Designing an antibody Fv against dTDP-glucose synthase

The target is dTDP-glucose synthase from Cyanophyceae: MRGEIDANSQVIGRVQIGQGSKIINSTIRGPVIIGENCHIENCFIGPYSSVANGVKLIDADIEHSVILKDATIIGIHQRIVDSVIGRRAKLEIAPQRPKALRFMIGDDSHVELV

The starting Fv, numbered sequentially along each chain: VH: DVQLQESGPSLVKPSQTLSLTCSVTGDSITRTSWSWIRKFPGNRLEYMGYVNNEGNAYYNPSLKSRISITRDTSKNQYYLDLNSVTTEDTATYYCANENTMYWGQGTLVTVSA VL: DIVLTQSPATLSVTPGNSVSLSCRASQSVSIELHWYQQKSHESPRLLIKFAYVLESGIPSRFSGSGSGTDFTLSINSVETEDFGMYFCQQTLTSPDTFGGGTKLEIK

A model of the two together, with the target as the first chain:
């Protein structure tokens, strides 16, 4: 455990957190690997999840997923499961945009919505 | 609730060392990173540096030759030392939790002969 | 160092009207741009983090937008308690830097 974990956070089970990562008001249930220089705030991160370096997670629930380097996930109110989120991908709530889904995704992508 | 309180002299003579203490309650200083920030007359803010959860300090390059940030975990306090001060170091000094953005009330330090 | 330029330096507004404050970075800071309010004799108070995420306890009349180099703080229907100084801060590139501030004052 080389990351910073605030008093409101819980880390349960086998969890690895890289240098420079900040865990704020979040629950992490291992096995979970979190890389370096991540910002994780108001999140639940469940078992079998991997969060690469530089990822920002805010107001997010994630389980059994791989979040690749420098991705950003903010305000996704439904739990993200069994997912791979690519490098520098952005998943966000955009309250100042039209209330509609907007995707910028590429070849071989597979998205399930509920 | 996390509370931060700056303490130290309000007047320091040029060429001396400015030394301030930040006392932290409501959280352990070994859990996260803790910063010093100053506000000059005229409302310019400068980030001075921080000490991380492991006790390693990181400094603004503009201050690197003069600044030291240390801590005492048994007292739950961290410290600012700024060497060789001039009147240009007159400012309000704040301590802050870098991760959760809690700031102390600030203490004005005047550097004057 | 990344220079943050805030405009206008002073903004006079009648309570009830809406305003927008600008912060421009000398190079991209992605979404690592945060907004603070500082009233007279008080410590800075975080309003918006990561360009658009409202801090807990901050009224919904505050909002933020932008990414990269151009950022905006908006206050819908300014209240008398909103007058004071507003600063932006970037945290992407060390050292952290702050804008020069915008003073929001009553007409």
């Amino acid at each position: 455990m080389r990351g910073e974990i605030d008093a409101n956070s819980q880390v349960i089970g086998r969890v690895q957190i890289g240098q420079g990562s900040k865990i704020i008001n979040s629950t992490i249930r291992g096995p979970v690997i979190i890389g370096e220089n991540c910002h994780i705030e108001n999140c639940f991160i469940g078992p079998y999840s991997s969060v690469a370096n530089g990822v920002k997670l805010i107001d997010a629930d994630i389980e059994h997923s791989v979040i690749l380097k420098d991705a950003t996930i903010i305000g996704i109110h439904q739990r993200i499961v069994d997912s791979v989120i690519g490098r520098r991908a952005k998943l966000e709530i955009a309250p100042q945009r039209p209330k509609a889904l907007r995707f910028m995704i590429g070849d071989d992508s597979h998205v399930e919505l509920v | 609730d996390v509370q931060l309180q700056e303490s130290g002299p309000s007047l320091v003579k040029p060429s001396q060392t400015l030394s301030l203490t930040c006392s932290v309650t409501g959280d352990s200083i070994t859990r996260t990173s803790w910063s010093w920030i100053r506000k000059f007359p005229g409302n310019r803010l400068e980030y001075m540096g921080y000490v991380n959860n492991e006790g390693n300090a990181y400094y603004n390059p503009s201050l690197k030759s003069r600044i030291s940030i240390t801590r005492d975990t048994s007292k739950n306090q961290y410290y600012l030392d700024l060497n060789s001060v001039t009147t240009e170091d007159t400012a309000t000094y704040y301590c802050a939790n870098e991760n959760t953005m809690y700031w102390g009330q600030g203490t004005l330090v005047t550097v004057s002969a | 160092d990344i220079v943050l330029t805030q405009s206008p330096a002073t903004l006079s507004v009648t309570p009830g009207n809406s305003v927008s404050l600008s912060c421009r970075a000398s190079q991209s800071v992605s979404i690592e741009l945060h907004w603070y309010q500082q009233k007279s004799h008080e410590s800075p108070r975080l309003l918006i983090k990561f360009a658009y995420v409202l801090e807990s306890g901050i009224p919904s009349r505050f909002s933020g937008s932008g990414s990269g180099t151009d950022f905006t703080l908006s206050i819908n229907s300014v209240e008398t308690e909103d007058f004071g100084m507003y600063f932006c801060q970037q945290t992407l590139t060390s050292p952290d830097t702050f804008g020069g501030g915008t003073k929001l004052e009553i007409k």

All structures and binding effects here are computed predictions, not measurements.

How would light-chain E32D change the binder's engagement with the target? It is predicted to strengthen engagement. Glu32 rests against target Lys56 and forms a salt bridge with it. Asp32 gives up the packing but keeps the bridge, suggesting that a shorter acid suits this lysine. This variant becomes the template, the best design so far, on which further mutations are made.

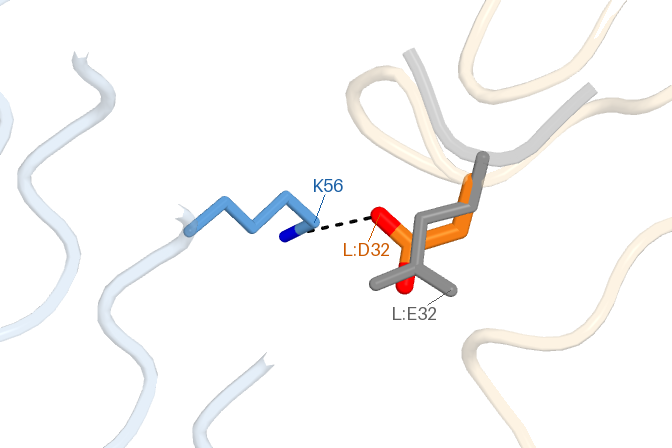
Light-chain E32D beside target Lys56, with the old side chain gray, the new one orange and the target blue. Dashes in these pictures mark polar contacts in a single prediction; the discussion ignores those that don't recur across predictions.

Is the variant with heavy-chain N53Y and light-chain I31M a stronger binder than the template? No, it is predicted to be weaker. Tyr53 still touches target Glu4, but trades Asn53's backbone hydrogen bond there for packing and a backbone hydrogen bond at target Arg2. Met31 leaves target Lys56 for Ile74. Either shift could be responsible, and neither mutation is kept.

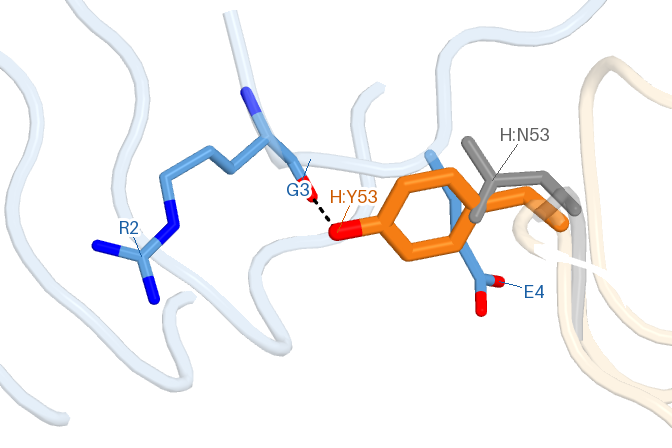
Heavy-chain N53Y with target Arg2, Gly3 and Glu4.

Is the heavy-chain T32Y variant worth synthesizing for tighter binding? Probably not, as predicted binding looks about the same. Thr32 touches target Glu4 and Asp6, while Tyr32 touches only Asp6. Heavy-chain Arg31 gains a hydrogen bond to the target's Ile5 backbone, and heavy-chain Glu54 a salt bridge to target Arg2, but heavy-chain Asn53 loses its backbone hydrogen bond to Glu4. These changes may cancel, and the template stays.

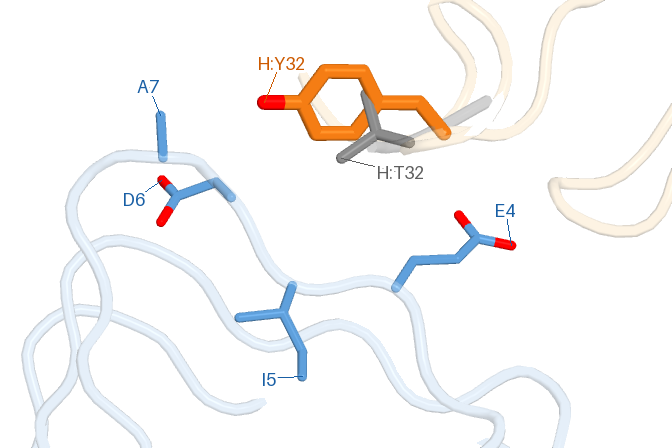
Heavy-chain T32Y with target Glu4, Ile5, Asp6 and Ala7.

Does heavy-chain E98W improve complementarity at the interface? No, computed binding worsens. Glu98 only grazes target Lys22, whereas the large Trp98 ring lies against target Glu4, Lys22 and Ile24. Heavy-chain Asn53 again loses its backbone hydrogen bond to Glu4. In this setting the added contact apparently fails to repay the disturbance, and the mutation is set aside.

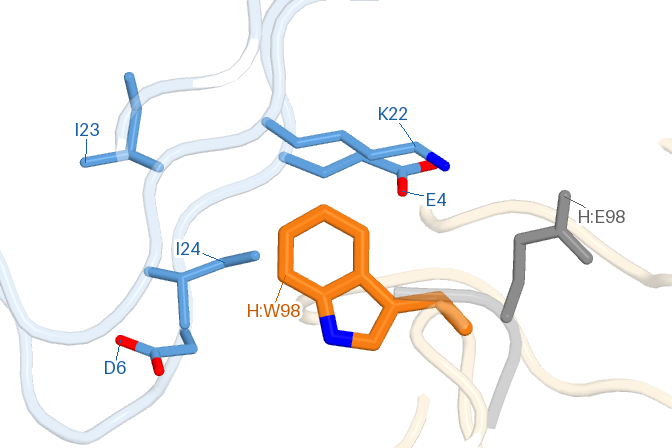
Heavy-chain E98W with target Glu4, Lys22 and Ile24.

If we swap in heavy-chain S33P and light-chain Y52L, does the binder hold onto the target any differently? Yes, it is predicted to lose much of its hold. In the template, Ser33 hydrogen-bonds to target Glu4, while Tyr52 leans on target Ile74 and hydrogen-bonds to Glu92. Both mutations remove a hydroxyl, and proline also lacks a backbone NH, so lost hydrogen bonding is a plausible cause. The variant cannot be placed reliably on the target and is dropped.

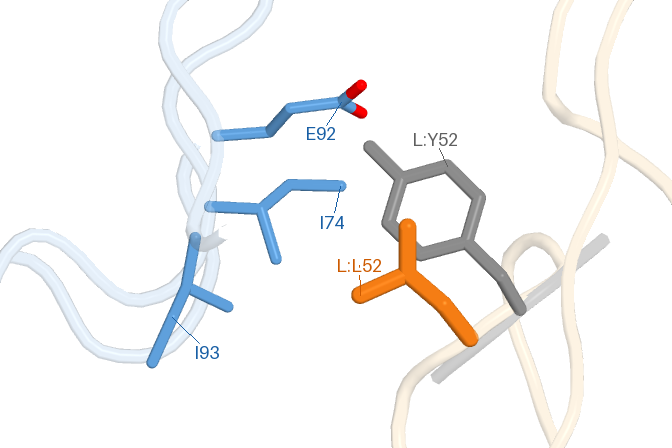
Light-chain Y52L with target Ile74, Glu92 and Ile93.

Would heavy-chain A57P leave the Fv binding any differently from the template? No, essentially no differently in the prediction. Neither Ala57 nor Pro57 keeps steady contact with the target, which probably explains the indifference. Light-chain Tyr52 picks up packing against target Glu92 without evident benefit, and the template is unchanged.

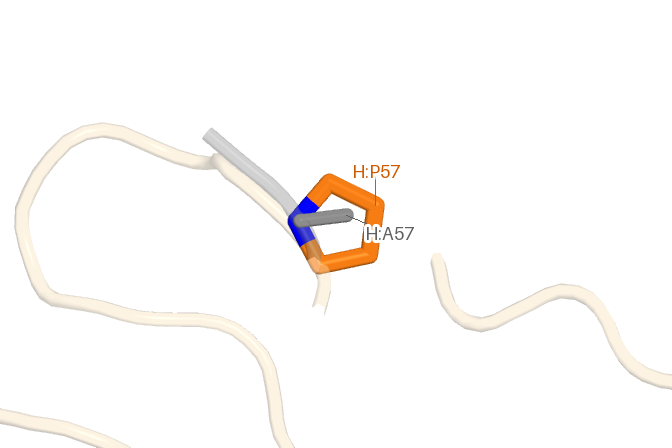
Heavy-chain A57P, with no target residue near enough to draw.

How would heavy-chain S33E and N53I change engagement with the target? They are predicted to weaken it greatly. Ser33 and Asn53 both hydrogen-bond to target Glu4. Glu33 would bring a negative charge toward that acid, and Ile53 would put a nonpolar side chain in polar surroundings. This is only inference, since no trustworthy bound structure emerges. Both mutations are discarded.

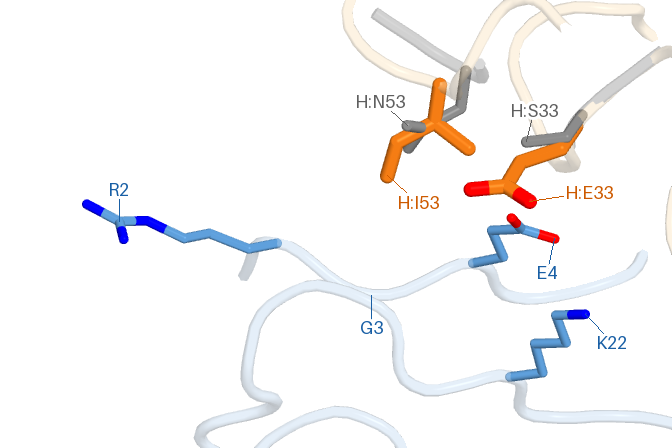
Heavy-chain S33E and N53I with target Arg2, Gly3, Glu4 and Lys22.

Is the variant with light-chain I31L and Y52S a stronger binder than the template? No, it is predicted to be far weaker. Leu31 meets target Lys90 instead of Lys56, against which light-chain Asp32 now settles. Ser52 loses the tyrosine's contacts with target Ile74 and Glu92, and light-chain Val53 also lets go of Ile74. Uncovering that hydrophobic residue may be costly, though the mutations' effects cannot be separated. Neither is kept.

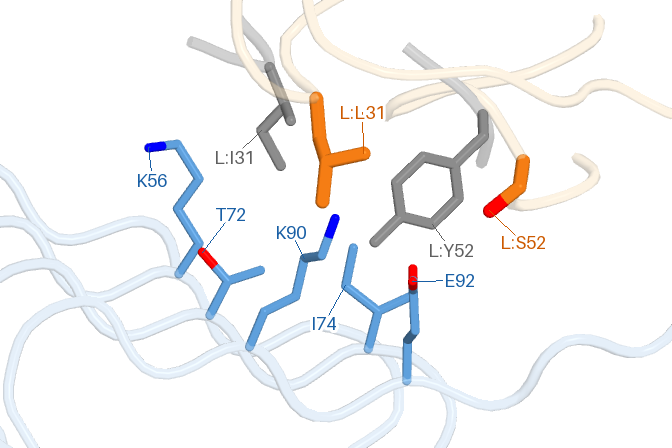
Light-chain I31L and Y52S with target Lys56, Ile74, Lys90 and Glu92.

Is the variant with heavy-chain N53E and N99Q worth making if the goal is tighter binding? No, it is expected to bind worse. Glu53 replaces Asn53's hydrogen bonding and packing at target Glu4 with a nearby like charge. Gln99 exchanges Asn99's hydrogen bonds to target Glu4 and Lys22 for bonds to the Glu4 and Ile23 backbone, and touches Ile24 as well as Lys22. Repulsion between the acids is a plausible but unisolated cause. The template stays.

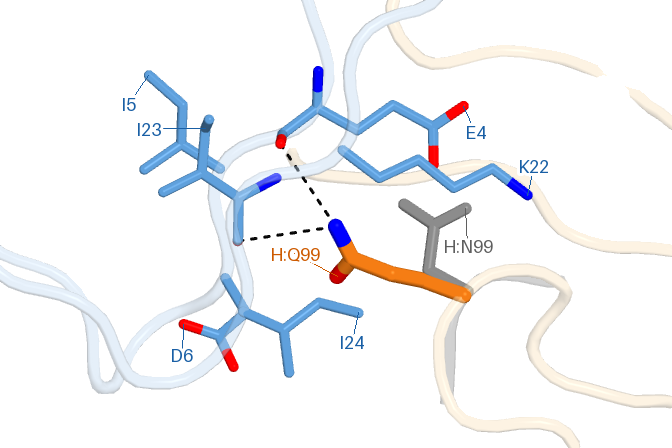
Heavy-chain N99Q with target Glu4, Lys22, Ile23 and Ile24.

Does light-chain K49E improve complementarity with the target? No, predicted binding worsens. Lys49, a framework residue, lies against target Glu41 and forms a salt bridge with it. Glu49 puts a negative charge there instead, probably turning attraction into repulsion. The lysine is retained.

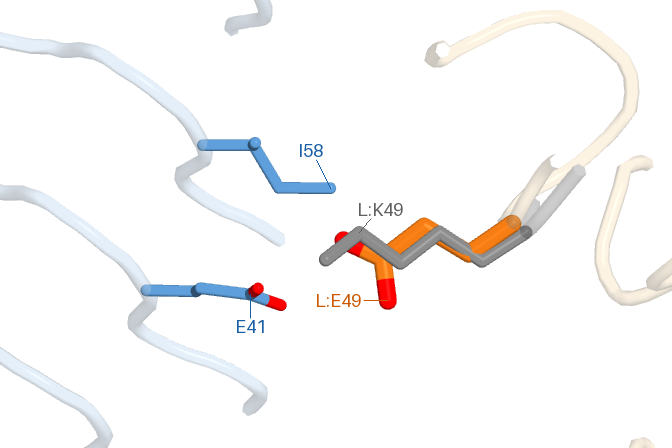
Light-chain K49E with target Glu41 and Ile58.

If we swap in heavy-chain N99D with light-chain I31Q and K49R, does the binder hold on any differently? Yes, its predicted hold is far weaker. In the template, Asn99 hydrogen-bonds to target Glu4 and Lys22, Ile31 touches target Lys56, and Lys49 pairs with target Glu41. Asp99 might repel Glu4, but the modelled complex is too uncertain to show new contacts or assign blame. None of these mutations carries forward.

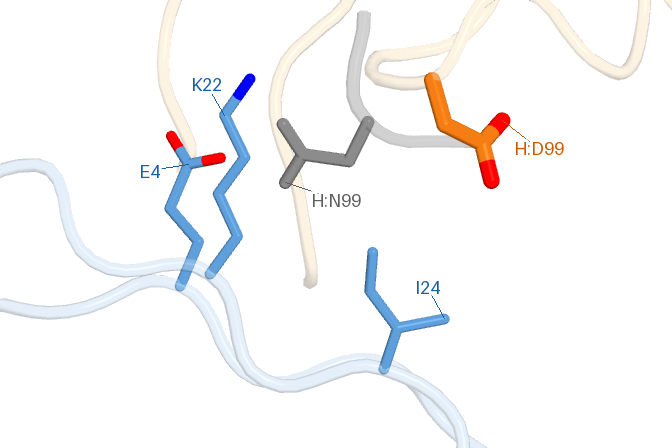
Heavy-chain N99D overlaid on the template's pose, with target Glu4, Lys22 and Ile24.

Would light-chain F50G leave the Fv binding any differently from the template? Yes, it is predicted to bind much more weakly. The Phe50 ring covers target His39, Lys56 and Ile58, all in strands. Glycine has no side chain to fill that space, and the variant finds no dependable position on the target. The ring is probably an anchor, and it stays.

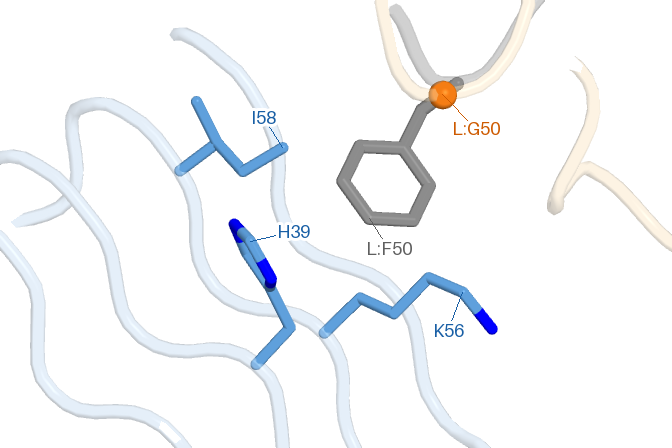
Light-chain F50G overlaid on the template's pose, with target His39, Lys56 and Ile58.

How would heavy-chain R31Y with light-chain I31L and Y52L change engagement? Computed engagement weakens sharply. In the template, heavy-chain Arg31 lies along target Ile5, Asp6 and Ala7, light-chain Ile31 meets target Lys56, and light-chain Tyr52 spans target Ile74 and Glu92. The new contacts cannot be read with confidence. Every variant replacing Tyr52 fares much worse, which suggests it matters, although it never changes alone. The template stays.

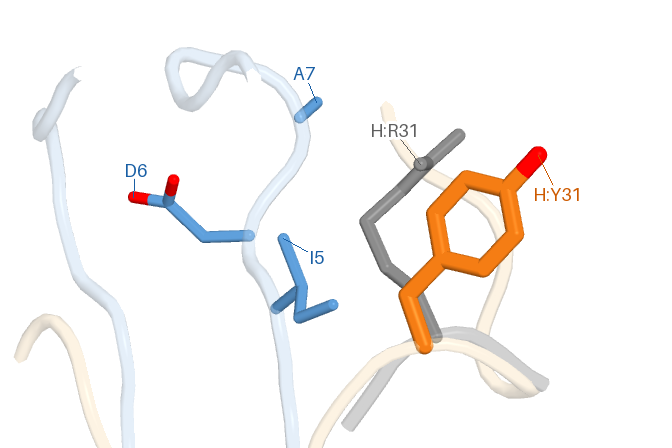
Heavy-chain R31Y with target Ile5, Asp6 and Ala7.

Is the variant combining heavy-chain T32Y, A57P and E98W a stronger binder than the template? Yes, it is predicted to be stronger, although none of these mutations helps alone. Tyr32 keeps target Asp6 but leaves Glu4, Pro57 has no steady contact, and Trp98 rests on target Lys22, which Glu98 only brushed. As with T32Y alone, heavy-chain Arg31 and Glu54 gain bonds to target Ile5 and Arg2, while heavy-chain Asn53 loses its backbone bond to Glu4. Heavy-chain Asn99 also reaches target Ile24. The tryptophan may sit more comfortably in this company, but the contacts do not fully explain the gain. This variant becomes the template.

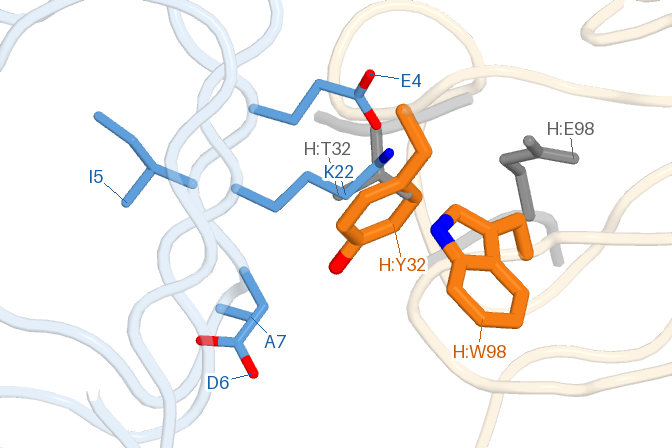
Heavy-chain T32Y and E98W with target Glu4, Asp6 and Lys22.

Is the variant with heavy-chain W98D and N99F worth synthesizing for tighter binding? Yes, likely so, as predicted binding improves. Asp98 replaces the tryptophan's packing against target Lys22 with a backbone hydrogen bond. Where Asn99 touches target Lys22 and Ile24, Phe99 also spreads over Glu4, Asp6 and Ile23. Heavy-chain Asn53 gains a hydrogen bond to target Gln19, and light-chain Glu55 no longer sits near the like-charged target Glu41. An aromatic ring may be better placed at 99 than at 98, but the mutations share the credit and both are kept.

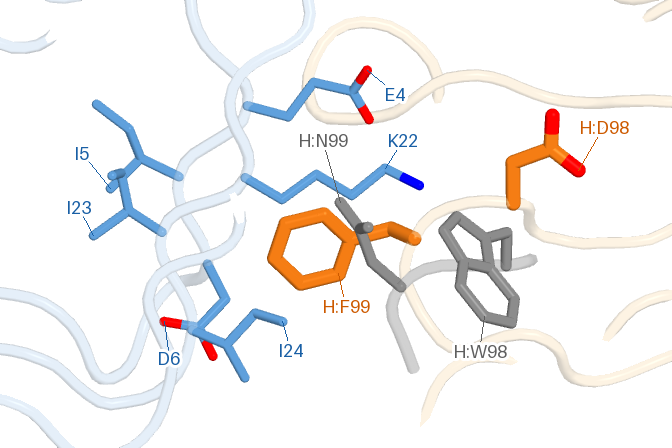
Heavy-chain W98D and N99F with target Glu4, Asp6, Lys22, Ile23 and Ile24.

The best design overall carries light-chain E32D and heavy-chain T32Y, A57P, E98D and N99F relative to the starting Fv. It is predicted to bind far better than the start, with a confidently modelled interface.

Its sequence is: VH: DVQLQESGPSLVKPSQTLSLTCSVTGDSITRYSWSWIRKFPGNRLEYMGYVNNEGNPYYNPSLKSRISITRDTSKNQYYLDLNSVTTEDTATYYCANDFTMYWGQGTLVTVSA VL: DIVLTQSPATLSVTPGNSVSLSCRASQSVSIDLHWYQQKSHESPRLLIKFAYVLESGIPSRFSGSGSGTDFTLSINSVETEDFGMYFCQQTLTSPDTFGGGTKLEIK

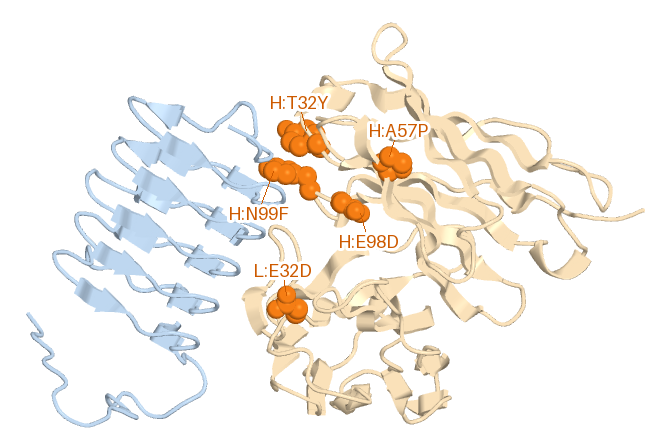
The whole final complex, with the target pale blue, the binder pale orange and side chains that differ from the start as orange spheres.

Against this target, the predictions favor a light chain that sets aromatic rings and matching charges on the strands. Phe50 covers target His39, Lys56 and Ile58, and Tyr52 offers a ring to target Ile74 and a hydrogen bond to Glu92. A short acid at 32 pairs with target Lys56, which Ile31 also touches, and a lysine at 49 pairs with target Glu41.

On the heavy chain, they favor small, neutral polar residues at 33 and 53 around target Glu4, with Arg31 along the same target loop and Glu54 opposite target Arg2. Asp98 with an aromatic Phe99 suits the target stretch from Lys22 to Ile24, while Tyr32 and Pro57 are supported only as part of a combination. The predictions argue against placing acids next to target Glu4 or Glu41, stripping the rings from light-chain 50 or 52, and judging a combination solely by its separate mutations.